# Binding Lsr2 with a nanobody, one mutant at a time

An exposed strand offers a binder backbone hydrogen bonds, but with them comes a row of side chains, some greasy and some charged, that must also be accommodated. A nanobody faces this problem near the N-terminus of the actinomycete protein Lsr2.

Target sequence: MVQRVHVVLEDDLDRSPADETVSFALDGVNYEIDLSAANAAKLRDDLANWVANGRRTGGRKSLAPASAARGGGTGRSKADLAKIRTWARDNGHPVSDRGRISASVQEAYDQANA

Starting nanobody: EVQLQASGGGLVQAGGSLRLSCAASGRSLIDYVVAWFRQAPGKEREFVTAILMSRHLSSYTDSVKGRFTISRDNAKNTVYLEMNSLKPEDTAVYYCATRRASGRDLSVDESKYDYWGQGTQVTVSS

Folding the sequences together gives this model.
């Protein structure tokens, strides 16, 4: 028997239907709050002046990172390097489990996956 | 160990209302999901509704959405089921059951629930 269910999430402030869960932090403590669209907008509006005058430090939410171009040898993330190692093992290219991946192996990967 | 006691059932006319209670003892349910299941005569037990005790997250099967409301009172370690606009097909033994929460999962699968109450009879006459 197939049962369909309807999930109801309520706004933490006023118990109206919640439309999203917002994450925020203050002084290194992380919080989540379930909010209606109206209350989420109000929260963001209330914080806008502080955000505008603050210095952004760390990551970006849902934006493409510009800093990836500053990588040392290859400029590739650890996740990307793991993909290259897995591919290299599966395709018979010499690769170690740690350390640098050779330029020839990386070039082979790029040509095969371009 | 959690012990659950369901109460509040009875005989009511179609269109009427009832409020069921599920009181827990043994430990706080704050880290638990509490669900109501029901079993009509000659039928398989089915999921009705569930609530995550730590936040305002609940779920309802399609047939009771808009008519039933689950709520909780963590101070009393109790879950309530307000049943409105009752129909003869709502006639069943209603069971509350609980399990430890796993994220936001409000599972409909009765095999996931570790502790069960005795049930309370709801009879809706036409």
């Amino acid at each position: 028997m197939v049962q369909r269910v309807h999930v109801v999430l309520e706004d933490d402030l006023d118990r109206s239907p919640a439309d999203e869960t917002v994450s925020f932090a203050l002084d290194g403590v992380n919080y989540e709050i379930d909010l209606s669209a109206a209350n989420a907008a109000k929260l963001r509006d209330d914080l806008a002046n502080w955000v505008a005058n603050g210095r952004r430090t760390g990551g970006r939410k849902s934006l493409a990172p510009a800093s990836a171009a500053r990588g040392g040898g290859t400029g590739r993330s650890k996740a990307d390097l793991a993909k290259i190692r897995t591919w290299a093992r599966d395709n018979g290219h010499p690769v170690s489990d740690r350390g640098r991946i050779s330029a020839s192996v990386q070039e082979a990967y790029d040509q095969a996956n371009a | 160990e959690v012990q659950l006691q369901a109460s509040g059932g009875g005989l009511v006319q179609a269109g009427g209302s009832l409020r069921l209670s599920c009181a827990a003892s043994g430990r706080s349910l704050i880290d638990y999901v509490v669900a109501w299941f029901r079993q009509a005569p000659g039928k398989e037990r089915e999921f009705v509704t569930a609530i995550l005790m730590s936040r305002h997250l609940s779920s309802y099967t399609d047939s009771v959405k808009g008519r039933f409301t689950i709520s909780r009172d963590n101070a009393k370690n109790t879950v309530y089921l307000e049943m409105n606009s009752l129909k003869p097909e709502d006639t069943a033994v209603y069971y509350c059951a609980t399990r430890r929460a796993s994220g936001r999962d409000l599972s409909v699968d009765e095999s996931k629930y570790d502790y069960w109450g005795q049930g309370t009879q709801v009879t809706v006459s036409s």

Numbering runs sequentially along each chain, not by an antibody scheme. At the start, binder residues His56, Ser58, Tyr60 and Asp62, in CDR2 and the adjoining framework, pair backbone to backbone with target Glu10, Val8, His6 and Arg4, respectively. All structures and outcomes here are computed, and none is confirmed by experiment. Every mutation is in the binder, and each mutant is compared with the parent sequence, the best design up to that point.

## 1. R55Q and R104K

Q: Arg55 forms a salt bridge with target Asp34, and Arg104 in CDR3 grazes target Thr21. What do R55Q and R104K do?

A: The calculation disfavors the pair and finds no reliable pose. Losing the salt bridge is a plausible cause, though the two effects cannot be separated.

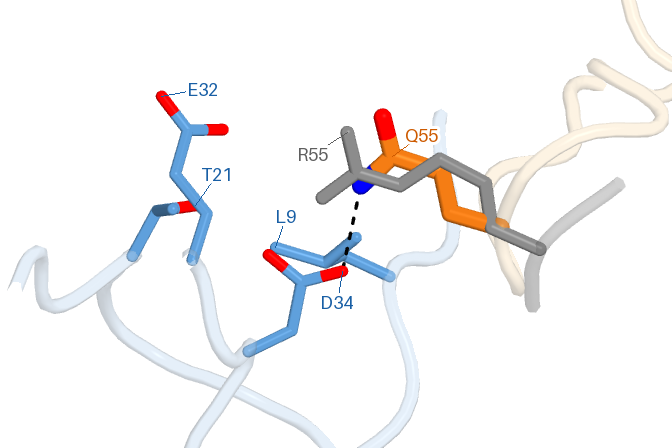
R55Q near target Leu9, Thr21, Glu32 and Asp34, with the old side chain gray, the new one orange and target residues blue. In every panel, a dashed line is a polar contact in that particular model; the text counts only contacts that most of the models share.

## 2. L57R and S58E

Q: Leu57 rests against target Leu9, and Ser58 pairs with target Val8. How do L57R and S58E fare?

A: The mutant comes out behind in the prediction, with its placement uncertain. Both mutations bring charge beside hydrophobic target residues, which may be costly.

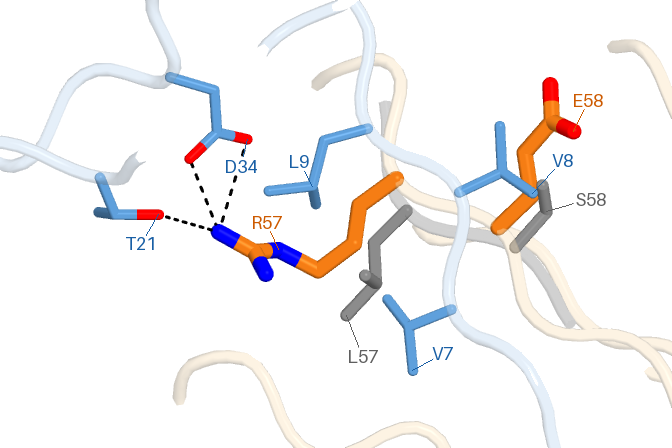
L57R and S58E near target Val7, Val8 and Leu9.

## 3. H56W

Q: His56 lies against target Glu10 and Arg15 and hydrogen-bonds to both. What follows from H56W?

A: Predicted binding is greatly improved, and this becomes the parent sequence. Trp56 loses the bond to Arg15 but keeps the backbone pairing and touches both residues. Its broader ring probably covers their long side chains better.

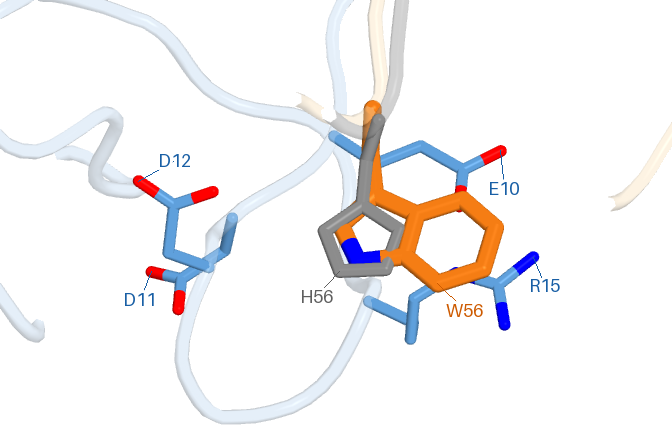
H56W near target Glu10, Asp11, Asp12 and Arg15.

## 4. S58D

Q: Ser58 holds target Val8 through the backbone. Does S58D matter?

A: The predicted effect is strongly negative, and no dependable pose emerges. The carboxylate may be repelled by target Glu10 or poorly solvated beside Val8.

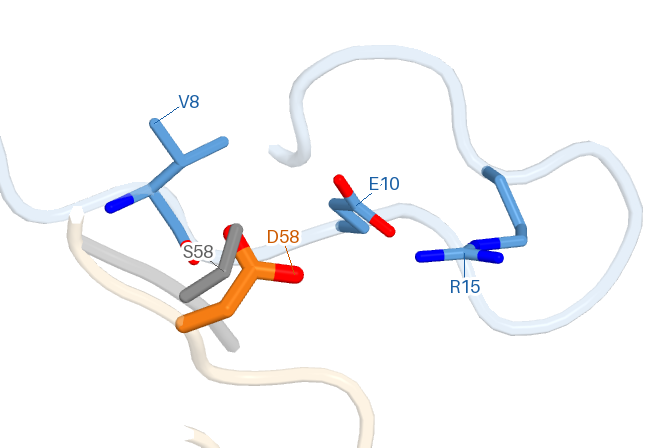
S58D near target Val8, Glu10 and Arg15.

## 5. S54N and W56H

Q: Ser54 in CDR2 has no lasting target contact, while Trp56 covers target Glu10 and Arg15. What about S54N with W56H?

A: Predicted binding is reduced. Asn54 stays unengaged, while His56 regains its bond to Arg15 and also touches target Asp12. Given mutant 3, these contacts probably fail to make up for the smaller ring.

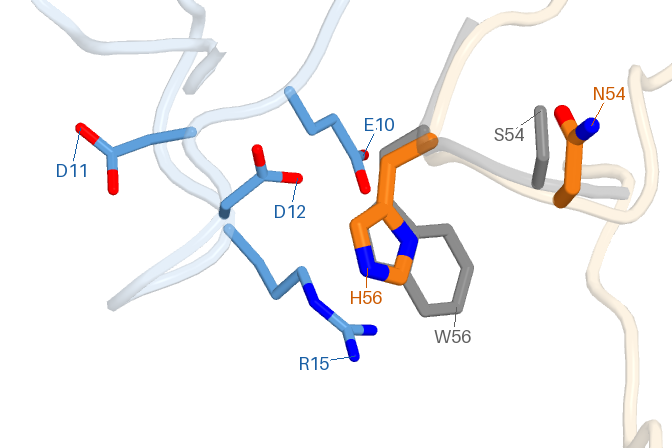
W56H and S54N with target Glu10, Asp12 and Arg15.

## 6. R55M and S59H

Q: Arg55 pairs with target Asp34, and Ser59 in CDR2 sits against target Val7. How does a mutant with R55M and S59H compare?

A: It falls far behind in the prediction and cannot be placed reliably. A lost charge pair, crowding at Val7, or both could be responsible.

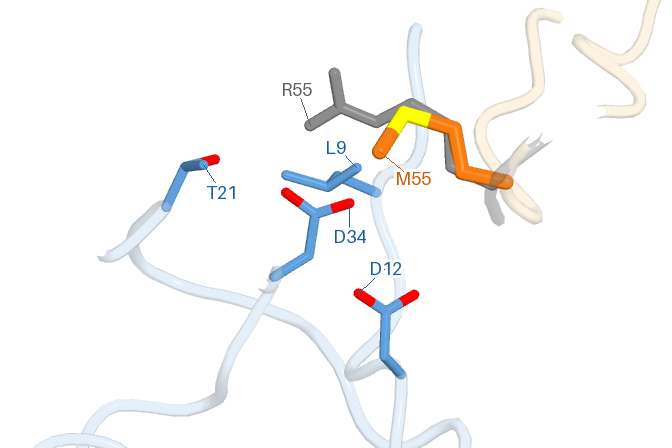
R55M, overlaid on the parent's pose, near target Leu9, Asp12, Thr21 and Asp34.

## 7. R55P and S59I

Q: What if the same residues, facing target Asp34 and Val7, undergo R55P and S59I?

A: The calculation strongly disfavors this mutant, leaving its pose unresolved. Proline removes the charge and may distort CDR2, while isoleucine may be too bulky for serine's place.

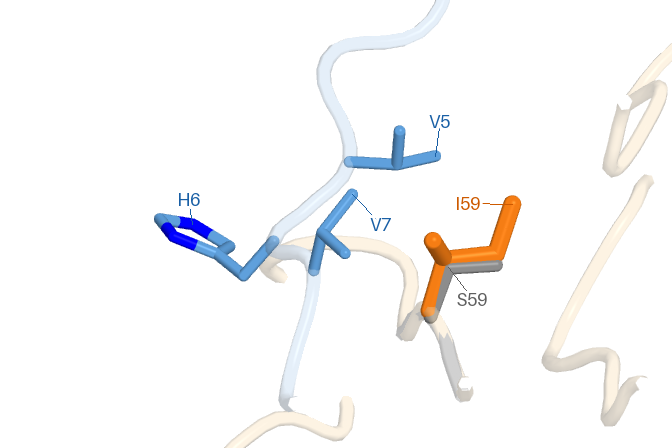
S59I, overlaid on the parent's pose, near target Val5, His6 and Val7.

## 8. S58A

Q: Ser58 bonds to target Val8 without using its hydroxyl. What happens when S58A removes that group?

A: The mutation is predicted to be harmful. Ala58 keeps the same backbone pairing, so the contacts do not explain the loss. Alanine's modest preference for strands might contribute.

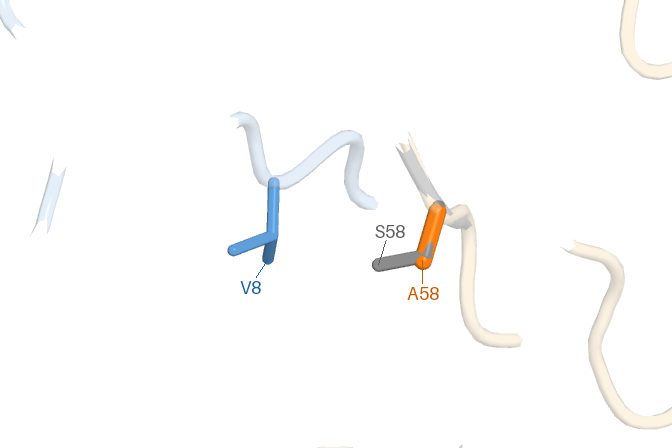
S58A beside target Val8, with the parent overlaid on the new pose.

## 9. S59P

Q: Ser59 touches target Val7 from between two backbone-paired binder residues. What does S59P do?

A: Predicted binding is sharply reduced, with no trustworthy pose. Proline restricts the backbone and probably disrupts the strand geometry its neighbors need.

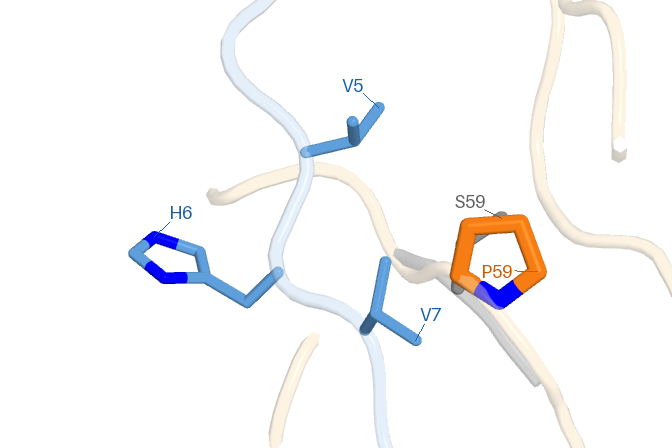
S59P near target Val5, His6 and Val7.

## 10. L57T and S59D

Q: Leu57 and Ser59 meet target Leu9 and Val7, respectively. How are L57T and S59D received?

A: They are heavily disfavored by the calculation, and the binding geometry is uncertain. Threonine offers less hydrophobic surface and aspartate puts charge beside valine, so either could contribute.

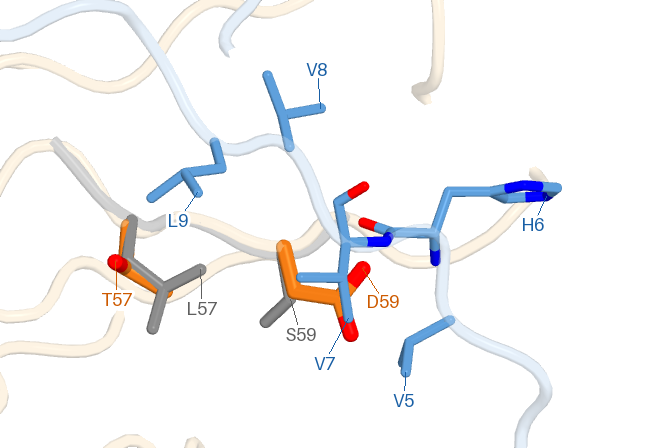
S59D and L57T, overlaid on the parent's pose, along target Val5 through Leu9.

## 11. S54N and S58Y

Q: Ser54 lacks a stable target contact, and Ser58 makes only its backbone pairing with target Val8. What comes of S54N and S58Y?

A: The mutant comes out ahead in the prediction, and both mutations enter the parent sequence. Tyr58 keeps the pairing, lies across Val8 and target Glu10, and hydrogen-bonds to the latter. Target Gln3 gains packing from binder Thr61 but loses its bond to binder Phe47. Since Asn54 finds no partner, tyrosine is the likelier contributor, though it is not tested alone.

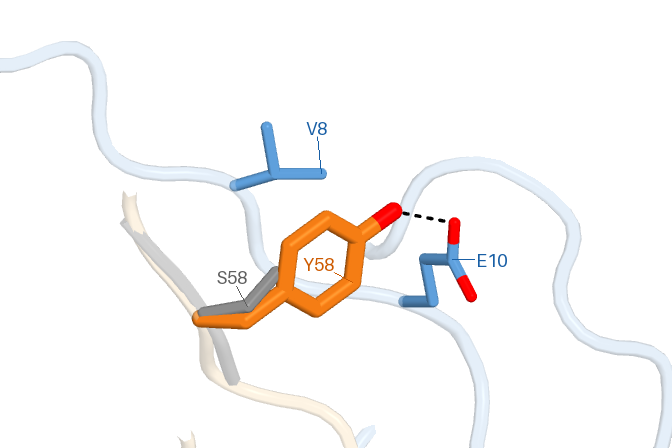
S58Y beside target Val8 and Glu10, with the parent overlaid on the new pose.

## 12. S102V and R104L

Q: In CDR3, Ser102 has no regular target partner and Arg104 now brushes target Leu9. Do S102V and R104L change anything?

A: Predicted binding is essentially unchanged, so the parent sequence stays. Val102 remains unengaged and Leu104 meets target Pro94, perhaps trading one marginal contact for another.

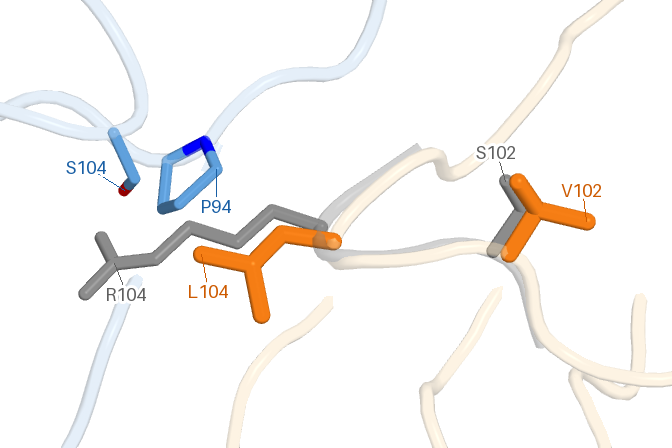
R104L and S102V with target Pro94 and Ser104, the parent overlaid on the new pose.

## 13. S59H

Q: Ser59 still sits against target Val7. What does S59H do alone?

A: It is predicted to be very harmful. Yet His59 touches target Val5 as well as Val7, and binder Phe47 regains its bond to target Gln3. The contacts do not explain the loss, although a ring might strain the fit between the strands.

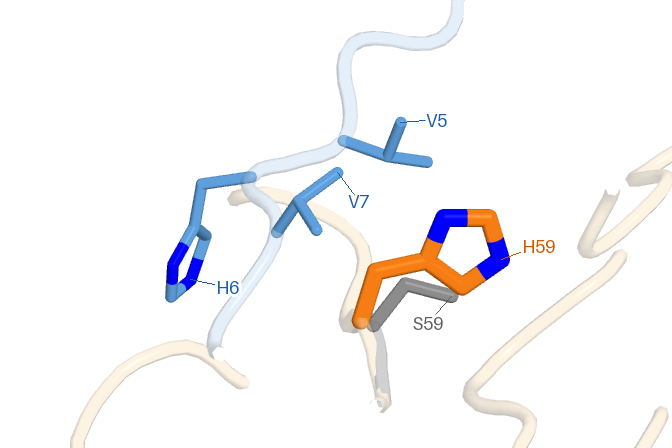
S59H near target Val5, His6 and Val7.

## 14. V33L and S107P

Q: Neither Val33 in CDR1 nor Ser107 in CDR3 consistently touches the target. What is the effect of V33L with S107P?

A: The predicted effect is positive, and both are carried forward. Neither new residue makes a lasting target contact, so the reason is unclear. One or both might steady the binder's loops.

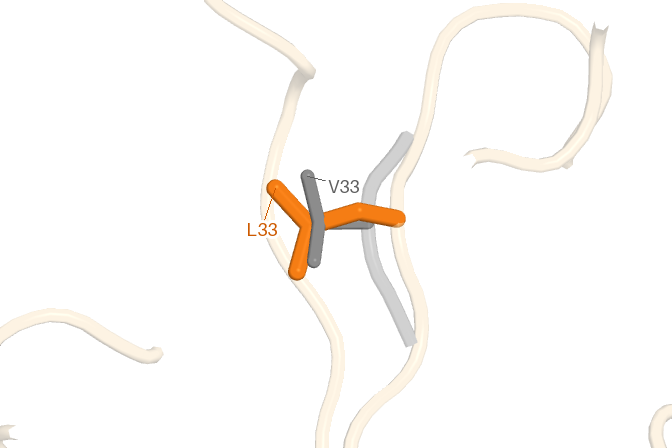
V33L, with no target residue close enough to be drawn.

## 15. W56E

Q: Trp56 spans target Glu10 and Arg15. How does W56E fare between these opposite charges?

A: It comes out far behind in the prediction. Glu56 keeps the backbone pairing and forms a salt bridge with Arg15, but sits near Glu10, and binder Tyr60 loses its packing against target His6. Repulsion and the missing ring probably outweigh the new bridge.

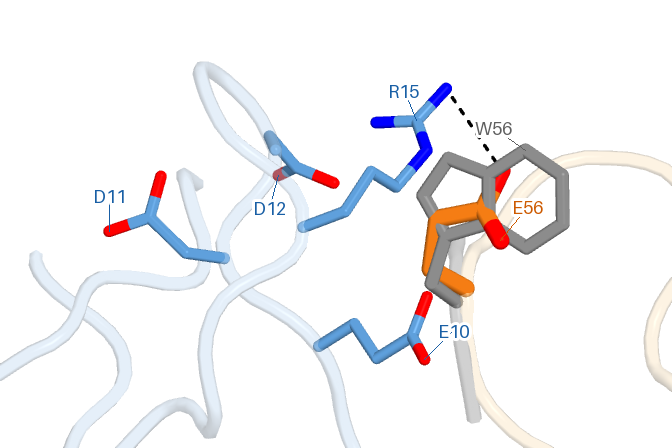
W56E near target Glu10, Asp11, Asp12 and Arg15.

## 16. R55T and W56D

Q: Arg55 bridges to target Asp34, and Trp56 covers target Glu10 and Arg15. What follows from R55T and W56D?

A: Predicted binding is greatly reduced, and no clear pose is found. Removing a positive charge and a ring while adding a carboxylate probably suits this largely acidic patch poorly.

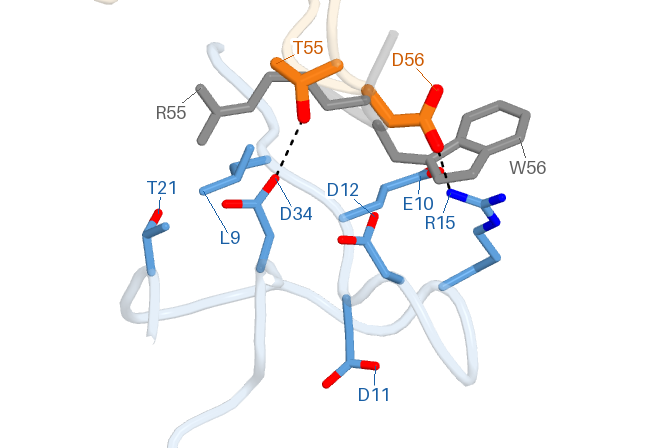
W56D and R55T near target Glu10, Asp12, Arg15 and Asp34.

## 17. L57M and Y58R

Q: Leu57 contacts target Leu9, and Tyr58 lies over target Val8 and Glu10. What about L57M with Y58R?

A: The predicted effect is strongly negative. Met57 reaches target Val7 and Leu9. Arg58 keeps the backbone pairing and bridges to Glu10, but approaches target Arg15. Binder Ser59 and Tyr60 lose their packing against target Val7 and His6. Repulsion and lost packing may be responsible, though methionine's share is unknown.

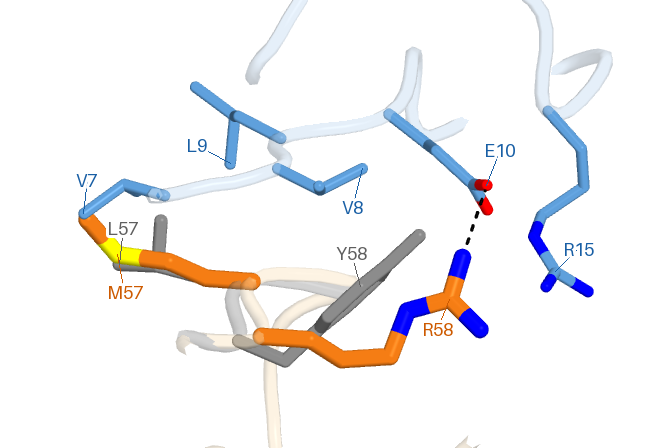
Y58R and L57M near target Val7 through Glu10 and Arg15, with the parent overlaid on the new pose.

## 18. R55Y and S59V

Q: Arg55 engages target Asp34, and Ser59 adjoins target Val7. How do R55Y and S59V compare?

A: The pair is strongly disfavored by the calculation, with no reliable placement. Tyrosine cannot replace the charge pair, and branched valine may crowd Val7.

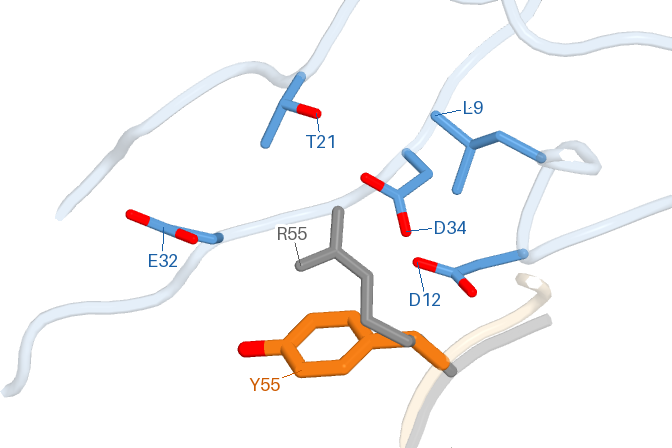
R55Y, overlaid on the parent's pose, near target Leu9, Thr21, Glu32 and Asp34.

## What this target wants

The best design is mutant 14, which carries V33L, S54N, H56W, S58Y and S107P. Its predicted binding is far better than at the start, and its interface is modelled with confidence.

Final nanobody: EVQLQASGGGLVQAGGSLRLSCAASGRSLIDYLVAWFRQAPGKEREFVTAILMNRWLYSYTDSVKGRFTISRDNAKNTVYLEMNSLKPEDTAVYYCATRRASGRDLPVDESKYDYWGQGTQVTVSS

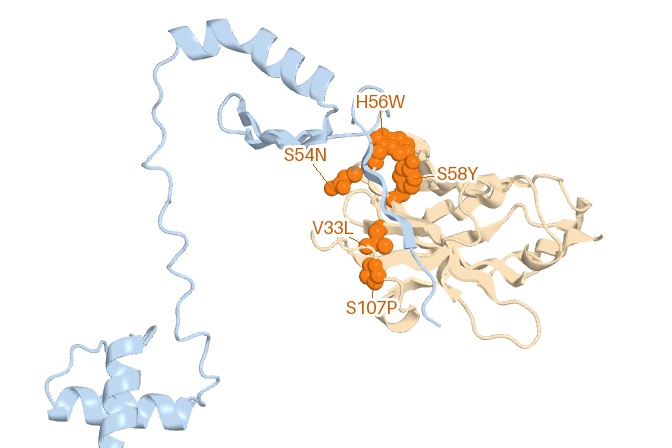
The final complex, with the target pale blue, the binder pale orange and side chains that differ from the start as orange spheres.

The predictions favor a binder strand whose positions 56, 58, 60 and 62 pair with the target backbone. Along it they favor aromatic side chains: tryptophan at 56 over target Glu10 and Arg15 and, less certainly, tyrosine at 58 over target Val8 and Glu10. Binder Phe47 and the framework from Tyr60 to Lys65 hold target Gln3 through His6, although no mutant tests them.

The predictions also favor keeping a small serine at 59 against target Val7. Arginine at 55 for target Asp34 and leucine at 57 for target Leu9 appear worth retaining, though neither is mutated alone. They disfavor proline or larger residues at 59 and acidic residues at 56 or 58. Because target Glu10 and Arg15 lie close together, a charge that attracts one risks repelling the other, so broad neutral rings appear the better match.